Designing a nanobody against a Devosia MmcQ/YjbR family protein

The target is an MmcQ/YjbR family DNA-binding protein from Devosia sp.

Target sequence: MSSEPEIDRMLRLCAERGLPAVTIGTSYGRPALKVGPRSFAAVRNPGEMVLHCPLEHKELLMEMAPQLYWQTEHFRGWPGLLVRLDAISDEELGLRLEDAWRFRASRRLQRSFAERRPA

Starting nanobody, numbered sequentially along the chain: QVQLAESGGGLVQAGGSLRLSCAASGRTDSLNIMGWFRQAPGKERDFVAGIIVNGVITYYADSVKGRFTITRDNYKNTLYLQMDSLKPEDTAVYYCKGLDSGYSPDDYRLVWGQGTLVTVSS

Predicted structure:
Amino acid sequence: MSSEPEIDRMLRLCAERGLPAVTIGTSYGRPALKVGPRSFAAVRNPGEMVLHCPLEHKELLMEMAPQLYWQTEHFRGWPGLLVRLDAISDEELGLRLEDAWRFRASRRLQRSFAERRPA
Amino acid sequence: QVQLAESGGGLVQAGGSLRLSCAASGRTDSLNIMGWFRQAPGKERDFVAGIIVNGVITYYADSVKGRFTITRDNYKNTLYLQMDSLKPEDTAVYYCKGLDSGYSPDDYRLVWGQGTLVTVSS
Repeated sequence: MSSEPEIDRMLRLCAERGLPAVTIGTSYGRPALKVGPRSFAAVRNPGEMVLHCPLEHKELLMEMAPQLYWQTEHFRGWPGLLVRLDAISDEELGLRLEDAWRFRASRRLQRSFAERRPA
Repeated sequence: QVQLAESGGGLVQAGGSLRLSCAASGRTDSLNIMGWFRQAPGKERDFVAGIIVNGVITYYADSVKGRFTITRDNYKNTLYLQMDSLKPEDTAVYYCKGLDSGYSPDDYRLVWGQGTLVTVSS
């Protein structure tokens, strides 16, 4: 079994998707991915990631795949949810990280990234 | 903005099949997640099946696994639900729902259809 640190897995997936301006920092004392000054994902506990996510988006994810996406009462009404890192595939995790990056990135950065994507 | 329109509902005998369609119109290139939900008389709306990223990842409620198949035709911007081995318990109004995840937080919106009735007779 690979011992790749969870934050490094997350960063690798962002790099594979070409997400610009992603760095590692901290959020509430935990390893986090940042886009500019804002975090968009963080390791909470072993196997658990906090993911920034619009409220309507997170509710749909939790309805569709409660085994992967969940929240505690503390998260209710906050634009973010929990993700089970040891259950989610790299393909799905990469998609979620891009969504969170887009949610937190500046409009300028989002626009420049969109111009590079296929039509 | 995106609009969704369901079709394909009707009356069918138990054991039969139906295919539901959900046509998306408007600005559809930002629909990343779509799904089917249903509401039986006197019950809350339940999740049926979902699809992420042009069919790469799909999810099914336990009650429909192996009987229902969700697909999306990207050329037609149409979501399908193939329903086989139908049971009277599948009787419900079926709704299509989509998440428009745009380029910014201001563009993230849930969109819904008006529903299509499926009645499964014993």

All structures and binding outcomes here are computed predictions, not measurements.

Problem 1. Do Y103E and L110W together damage binding to the target? Solution. They do; predicted binding suffers badly. In the starting binder's CDR3, Tyr103 only grazes target Gln110, while Leu110 rests against target Glu56 and hydrogen-bonds to it through the backbone. The variant has no reliable pose, so contacts cannot show whether the new charge or the added bulk is responsible. The starting design remains the running best.

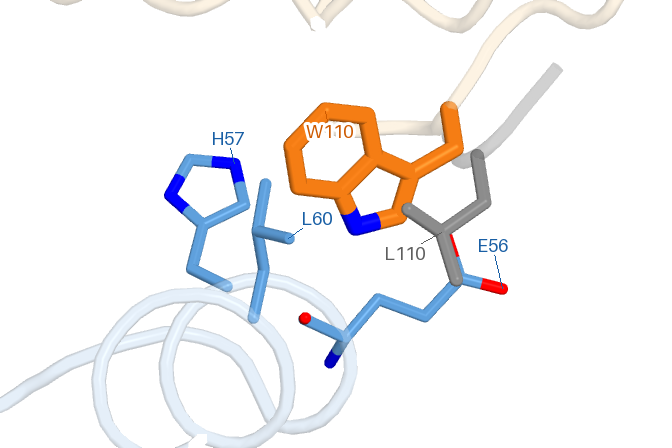
L110W beside target Glu56, His57 and Leu60, with the old side chain in gray, the new one in orange and target residues in blue. Dashes in these pictures mark polar contacts in a single prediction; the text counts only contacts that most of the models share.

Problem 2. Would I regret ordering I33S with N54K, as far as binding goes? Solution. No, the pair improves predicted binding. In CDR1, Ile33 lies against target His57, Leu60 and Met64, whereas the smaller serine only brushes the last two. In CDR2, Asn54 has no lasting contact, and lysine just reaches target Leu95 and Arg117. These faint contacts do not explain the gain. Both changes enter the running best.

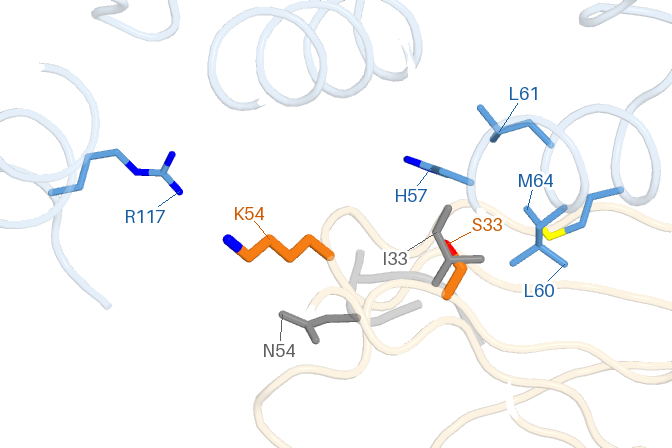
I33S and N54K with target His57, Leu60, Met64 and Arg117.

Problem 3. Do G55D and Y59I leave binding intact? Solution. No, they severely impair modelled binding. In CDR2, Tyr59 sits against target Met64, Ala65 and Glu92 and hydrogen-bonds to that glutamate, which an isoleucine side chain cannot do. Binder Gly55 skims target Glu91 and Leu95, so aspartate there might meet repulsion. With no dependable pose for the variant, either explanation is possible, and neither change is kept.

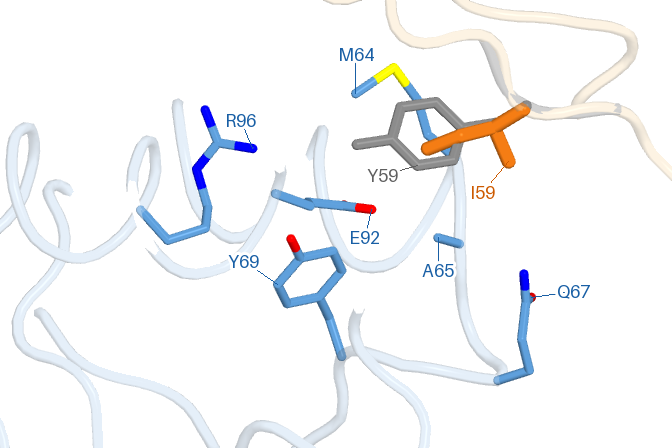
Y59I laid onto the earlier design's pose, near target Met64, Ala65 and Glu92.

Problem 4. Does N32Y harm binding to the target? Solution. It doesn't; predicted binding is about the same. Asn32 in CDR1 lightly touches target His57 and Asp99. Tyrosine presses against both and adds a hydrogen bond to Asp99. The new contacts may only repay the cost of taking water away from that carboxylate. The running best keeps Asn32.

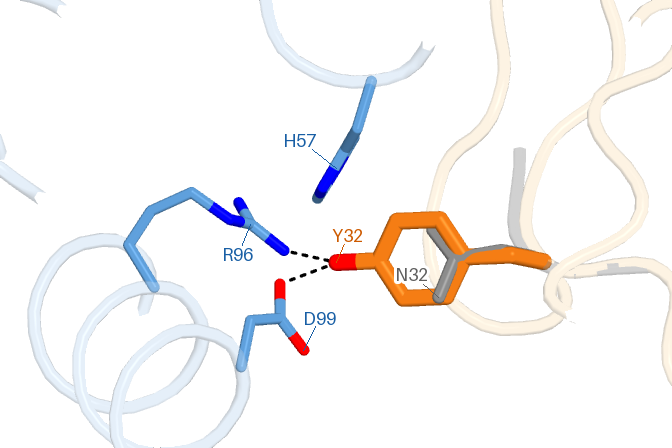
N32Y with target His57, Arg96 and Asp99.

Problem 5. Is G50D with Y108L a pair I'd regret ordering? Solution. Probably; computed binding gets far worse. Gly50 in CDR2 just meets target Met64, and Tyr108 in CDR3 leans on target Pro54 and His57. The variant cannot be placed with confidence. Aspartate may force a charge against the nonpolar methionine, or leucine may fit the tyrosine's site poorly. Both changes are dropped.

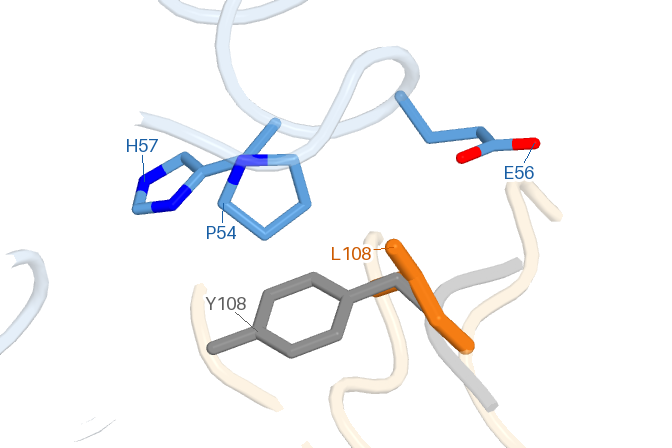
Y108L laid onto the earlier design's pose, near target Pro54, Glu56 and His57.

Problem 6. Does binding stay intact with I57K and L110K? Solution. No, it is predicted to weaken. Ile57 in CDR2 covers target Glu91, Glu92 and Leu95, and lysine retains only the Glu92 contact. At binder position 110, lysine keeps leucine's contact with target Glu56 and adds a salt bridge to it. The lost packing plausibly outweighs the new charge pair. The running best stands.

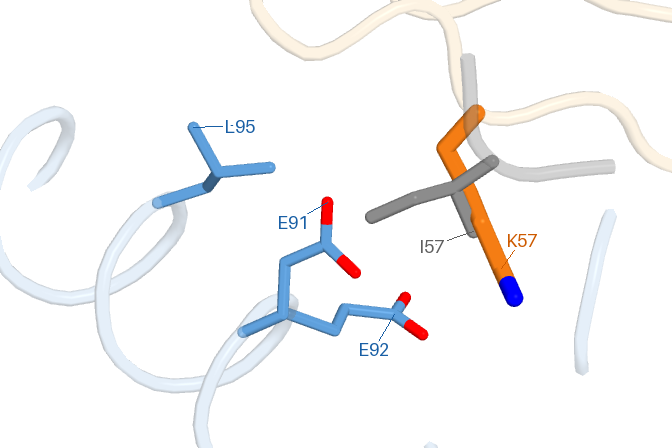
I57K with target Glu91, Glu92 and Leu95.

Problem 7. Do N32G and G55R damage binding? Solution. They do; modelled binding suffers. Glycine at binder position 32 gives up light contact with target His57 and Asp99. Binder Arg55, reaching further than glycine, forms a salt bridge with target Glu91 but also approaches the like-charged target Arg17. That repulsion may contribute to the loss, which comes despite new packing of binder Ser33 on target Met64 and binder Leu110 on target Leu60. Neither change is retained.

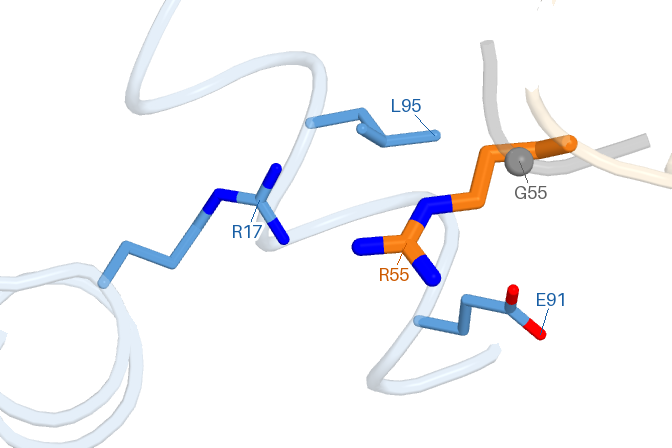
G55R with target Arg17, Glu91 and Leu95.

Problem 8. Would I regret ordering S33N, I57A and L99V together? Solution. Probably; predicted binding falls sharply. In the running best, Ser33 grazes target Leu60 and Met64, Ile57 lies across target Glu91, Glu92 and Leu95, and Leu99 in CDR3 meets target Glu56 and His57. Shortening both aliphatic side chains could loosen separate parts of the interface, but no trustworthy pose emerges to confirm this. All three changes are discarded.

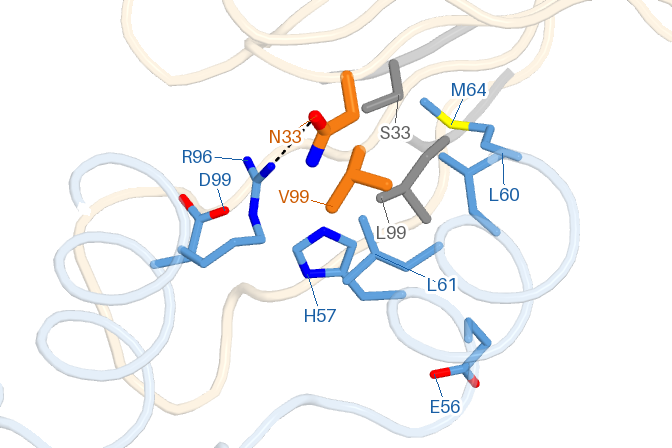
S33N and L99V with target Glu56, His57, Leu60 and Met64.

Problem 9. Do Y108G and R109A leave binding intact? Solution. No, computed binding is greatly impaired. In CDR3, Tyr108 rests on target Pro54 and His57, while Arg109 only brushes target Glu56. Glycine removes a packing side chain and may make the loop floppier, although the variant has no reliable pose and the alanine could also matter. The running best is unchanged.

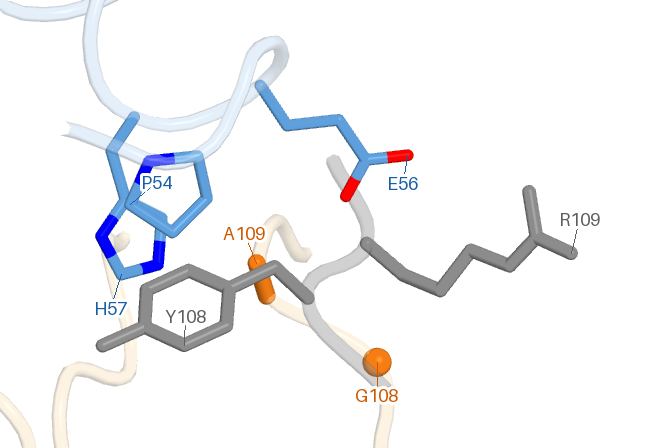
Y108G and R109A with target Pro54, Glu56 and His57.

Problem 10. Do M34Q and Y103I hurt binding to the target? Solution. They don't; predicted binding improves. Gln34 in CDR1 makes the same glancing contact with target Met64 as methionine. Ile103 in CDR3 just reaches target Gln110, where the running best's tyrosine has no steady partner. Binder Leu110 also regains its backbone hydrogen bond to target Glu56, so the benefit may come indirectly from how the loops settle. Both changes are carried forward.

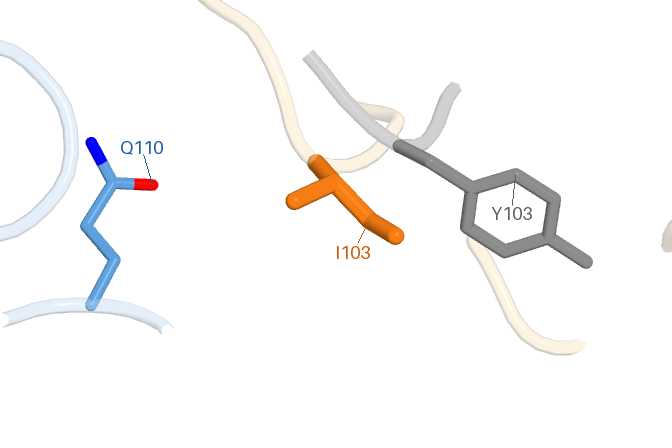
Y103I with target Gln110.

Problem 11. Is N32Y with D106S an order I'd regret? Solution. Probably; modelled binding gets worse. Binder Tyr32 again replaces light contacts with packing against target His57 and Asp99 and a hydrogen bond to Asp99. CDR3 position 106 has no steady contact before or after. Binder Ile52 gains contact with target Met64, but binder Ile57 and Tyr59 lose their packing against target Glu91 and Glu92, respectively, and the backbone bond to target Glu56 disappears. Since N32Y alone is neutral in an earlier design, D106S is the likelier cause. Neither is kept.

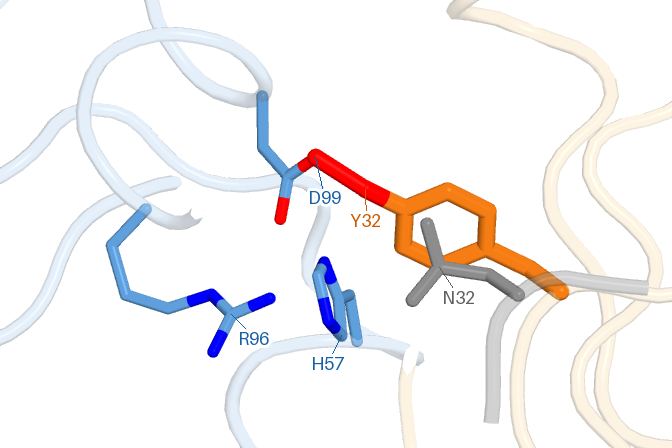
N32Y beside target His57, Arg96 and Asp99.

Problem 12. Does binding survive N32Y, V56G and D106S intact? Solution. No, it is predicted to be far weaker. Binder Tyr32 lies against target His57 and Asp99 and hydrogen-bonds to target Arg96 and Asp99. The binder again gains packing on target Met64 while losing it on target Glu91, along with the backbone bond to target Glu56. Binder positions 56 and 106 have no steady contacts in either form. Only V56G separates this trial from the previous one, suggesting that valine helps CDR2 hold its shape. The running best stands.

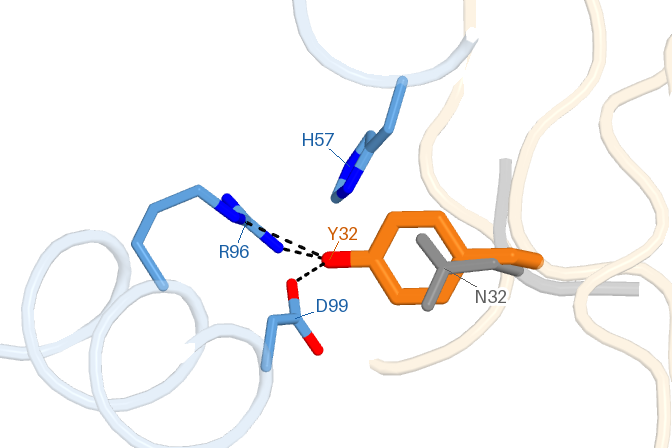
N32Y shown with target His57, Arg96 and Asp99.

Problem 13. Do K97G, I103R and Y108R damage binding? Solution. They do; computed binding suffers heavily. In CDR3, Lys97 lies along target Leu60 and forms a salt bridge with target Glu63, Ile103 skims target Gln110, and Tyr108 meets target Pro54 and His57. Losing the lysine's packing and charge is a plausible cause, but the variant lacks a credible pose and the arginines may contribute. None of the changes is retained.

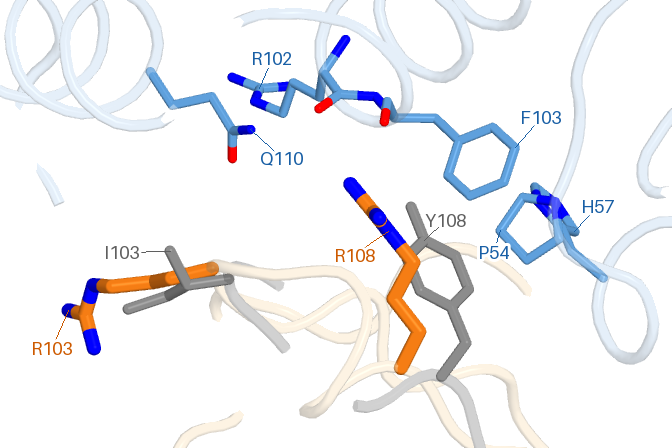
Y108R and I103R with target Pro54, His57, Arg102, Phe103 and Gln110.

Problem 14. Is I52E something I'd regret ordering? Solution. No, it improves predicted binding. In the running best, Ile52 of CDR2 only grazes target Leu95 and Arg96. Glutamate packs against Leu95 and forms a salt bridge with Arg96. This change is tested alone and earns the credit, probably because its methylene groups suit the leucine while its carboxylate complements the arginine. Glu52 joins the running best.

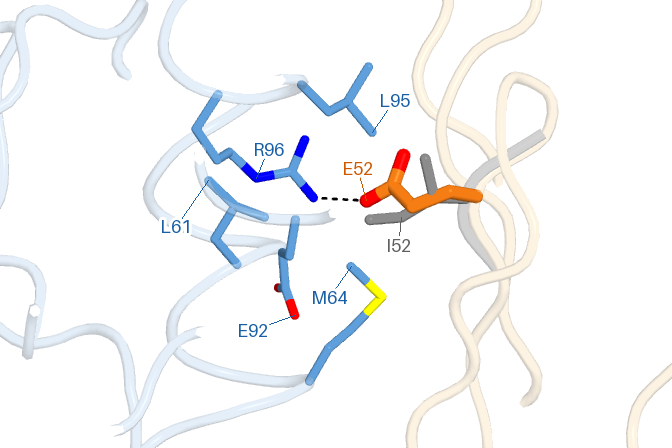
I52E with target Met64, Glu92, Leu95 and Arg96.

Problem 15. Do S104E and R109P leave binding intact? Solution. No, they impair modelled binding. In CDR3, Glu104 turns serine's light touch on target Arg107 into a salt bridge, while Pro109 loses arginine's faint contact with target Glu56. Binder Pro105 and Tyr108 gain packing against target Arg107 and Phe103, respectively. The contacts do not account for the decline; proline may constrain the loop unfavorably. Both changes are dropped.

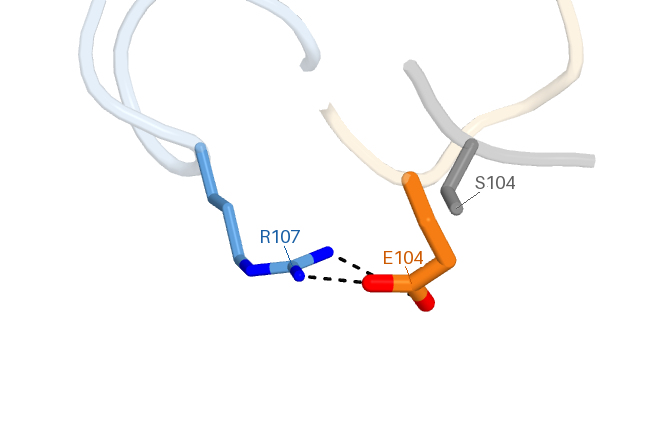
S104E with target Arg107.

Problem 16. Do N32D and S33I harm binding to the target? Solution. They don't; predicted binding is essentially stable. Neither asparagine nor aspartate at binder position 32 holds a contact here. Restoring binder Ile33 firms up serine's light contacts with target Leu60 and Met64 without a net benefit, which suggests that bulk at this site matters little. The running best keeps Asn32 and Ser33.

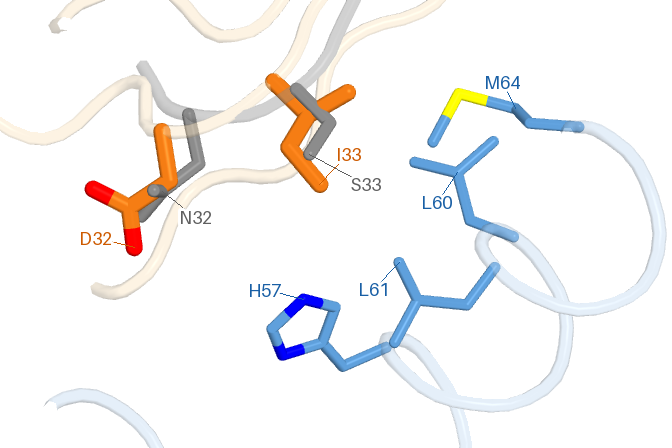
S33I and N32D with target His57, Leu60, Leu61 and Met64.

Problem 17. Would I regret ordering L99H, Y108K and L110N together? Solution. No, they improve computed binding. In CDR3, His99 preserves leucine's packing against target Glu56 and His57. Binder Lys108 keeps tyrosine's contact with target Pro54 and adds target Phe103. Binder Asn110 gives up leucine's contact with target Leu60 but stays against target Glu56, adding hydrogen bonds that involve each partner's backbone. Binder Ser33 also gains a hydrogen bond to target His57. Better polar pairing may explain the gain, though no single change can be credited. All three are kept.

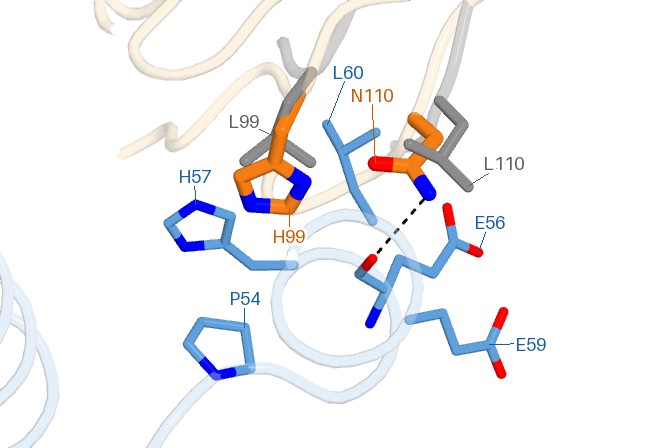
L110N and L99H with target Pro54, Glu56, His57 and Leu60.

The best design overall comes from trial 17. It carries I33S, M34Q, I52E, N54K, L99H, Y103I, Y108K and L110N, has a confidently modelled interface, and is predicted to bind far better than the starting nanobody.

Final sequence: QVQLAESGGGLVQAGGSLRLSCAASGRTDSLNSQGWFRQAPGKERDFVAGIEVKGVITYYADSVKGRFTITRDNYKNTLYLQMDSLKPEDTAVYYCKGHDSGISPDDKRNVWGQGTLVTVSS

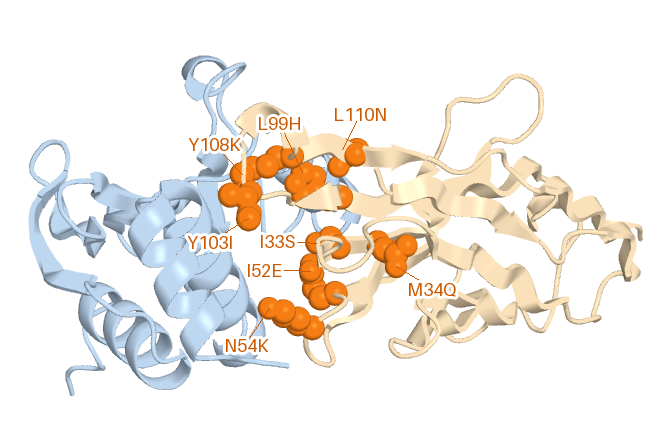
The whole final complex, with the target in pale blue, the binder in pale orange and side chains that differ from the start as orange spheres.

The predictions favor a binder that covers the target's nonpolar Leu60 and Met64 and pairs with the polar groups around them. The binder's framework Phe37 and Phe47, never varied here, provide aromatic cover, and its Lys97 combines packing with a salt bridge to target Glu63. Along the target helix bearing Glu91, Glu92, Leu95 and Arg96, the favored binder residues are aliphatic Ile57, aromatic and hydrogen-bonding Tyr59, and acidic Glu52, the only improvement shown in isolation.

Around target Glu56 and His57, the predictions favor polar binder residues that pack or hydrogen-bond, namely Ser33, His99 and Asn110, with the long Lys108 side chain reaching target Pro54 and Phe103. These are supported in combination, as are binder Gln34, Lys54 and Ile103, although Lys54 ends up near the like-charged target Arg102.

The predictions disfavor combinations that put a charge on binder Gly50 or Gly55, replace its Ile57, Tyr59, Asp106 or Arg109, or cut its Val56, Lys97 or residue 108 down to glycine. An added salt bridge or hydrogen bond does not guarantee better predicted binding; it seems to help most when the surrounding packing and loop shape are preserved.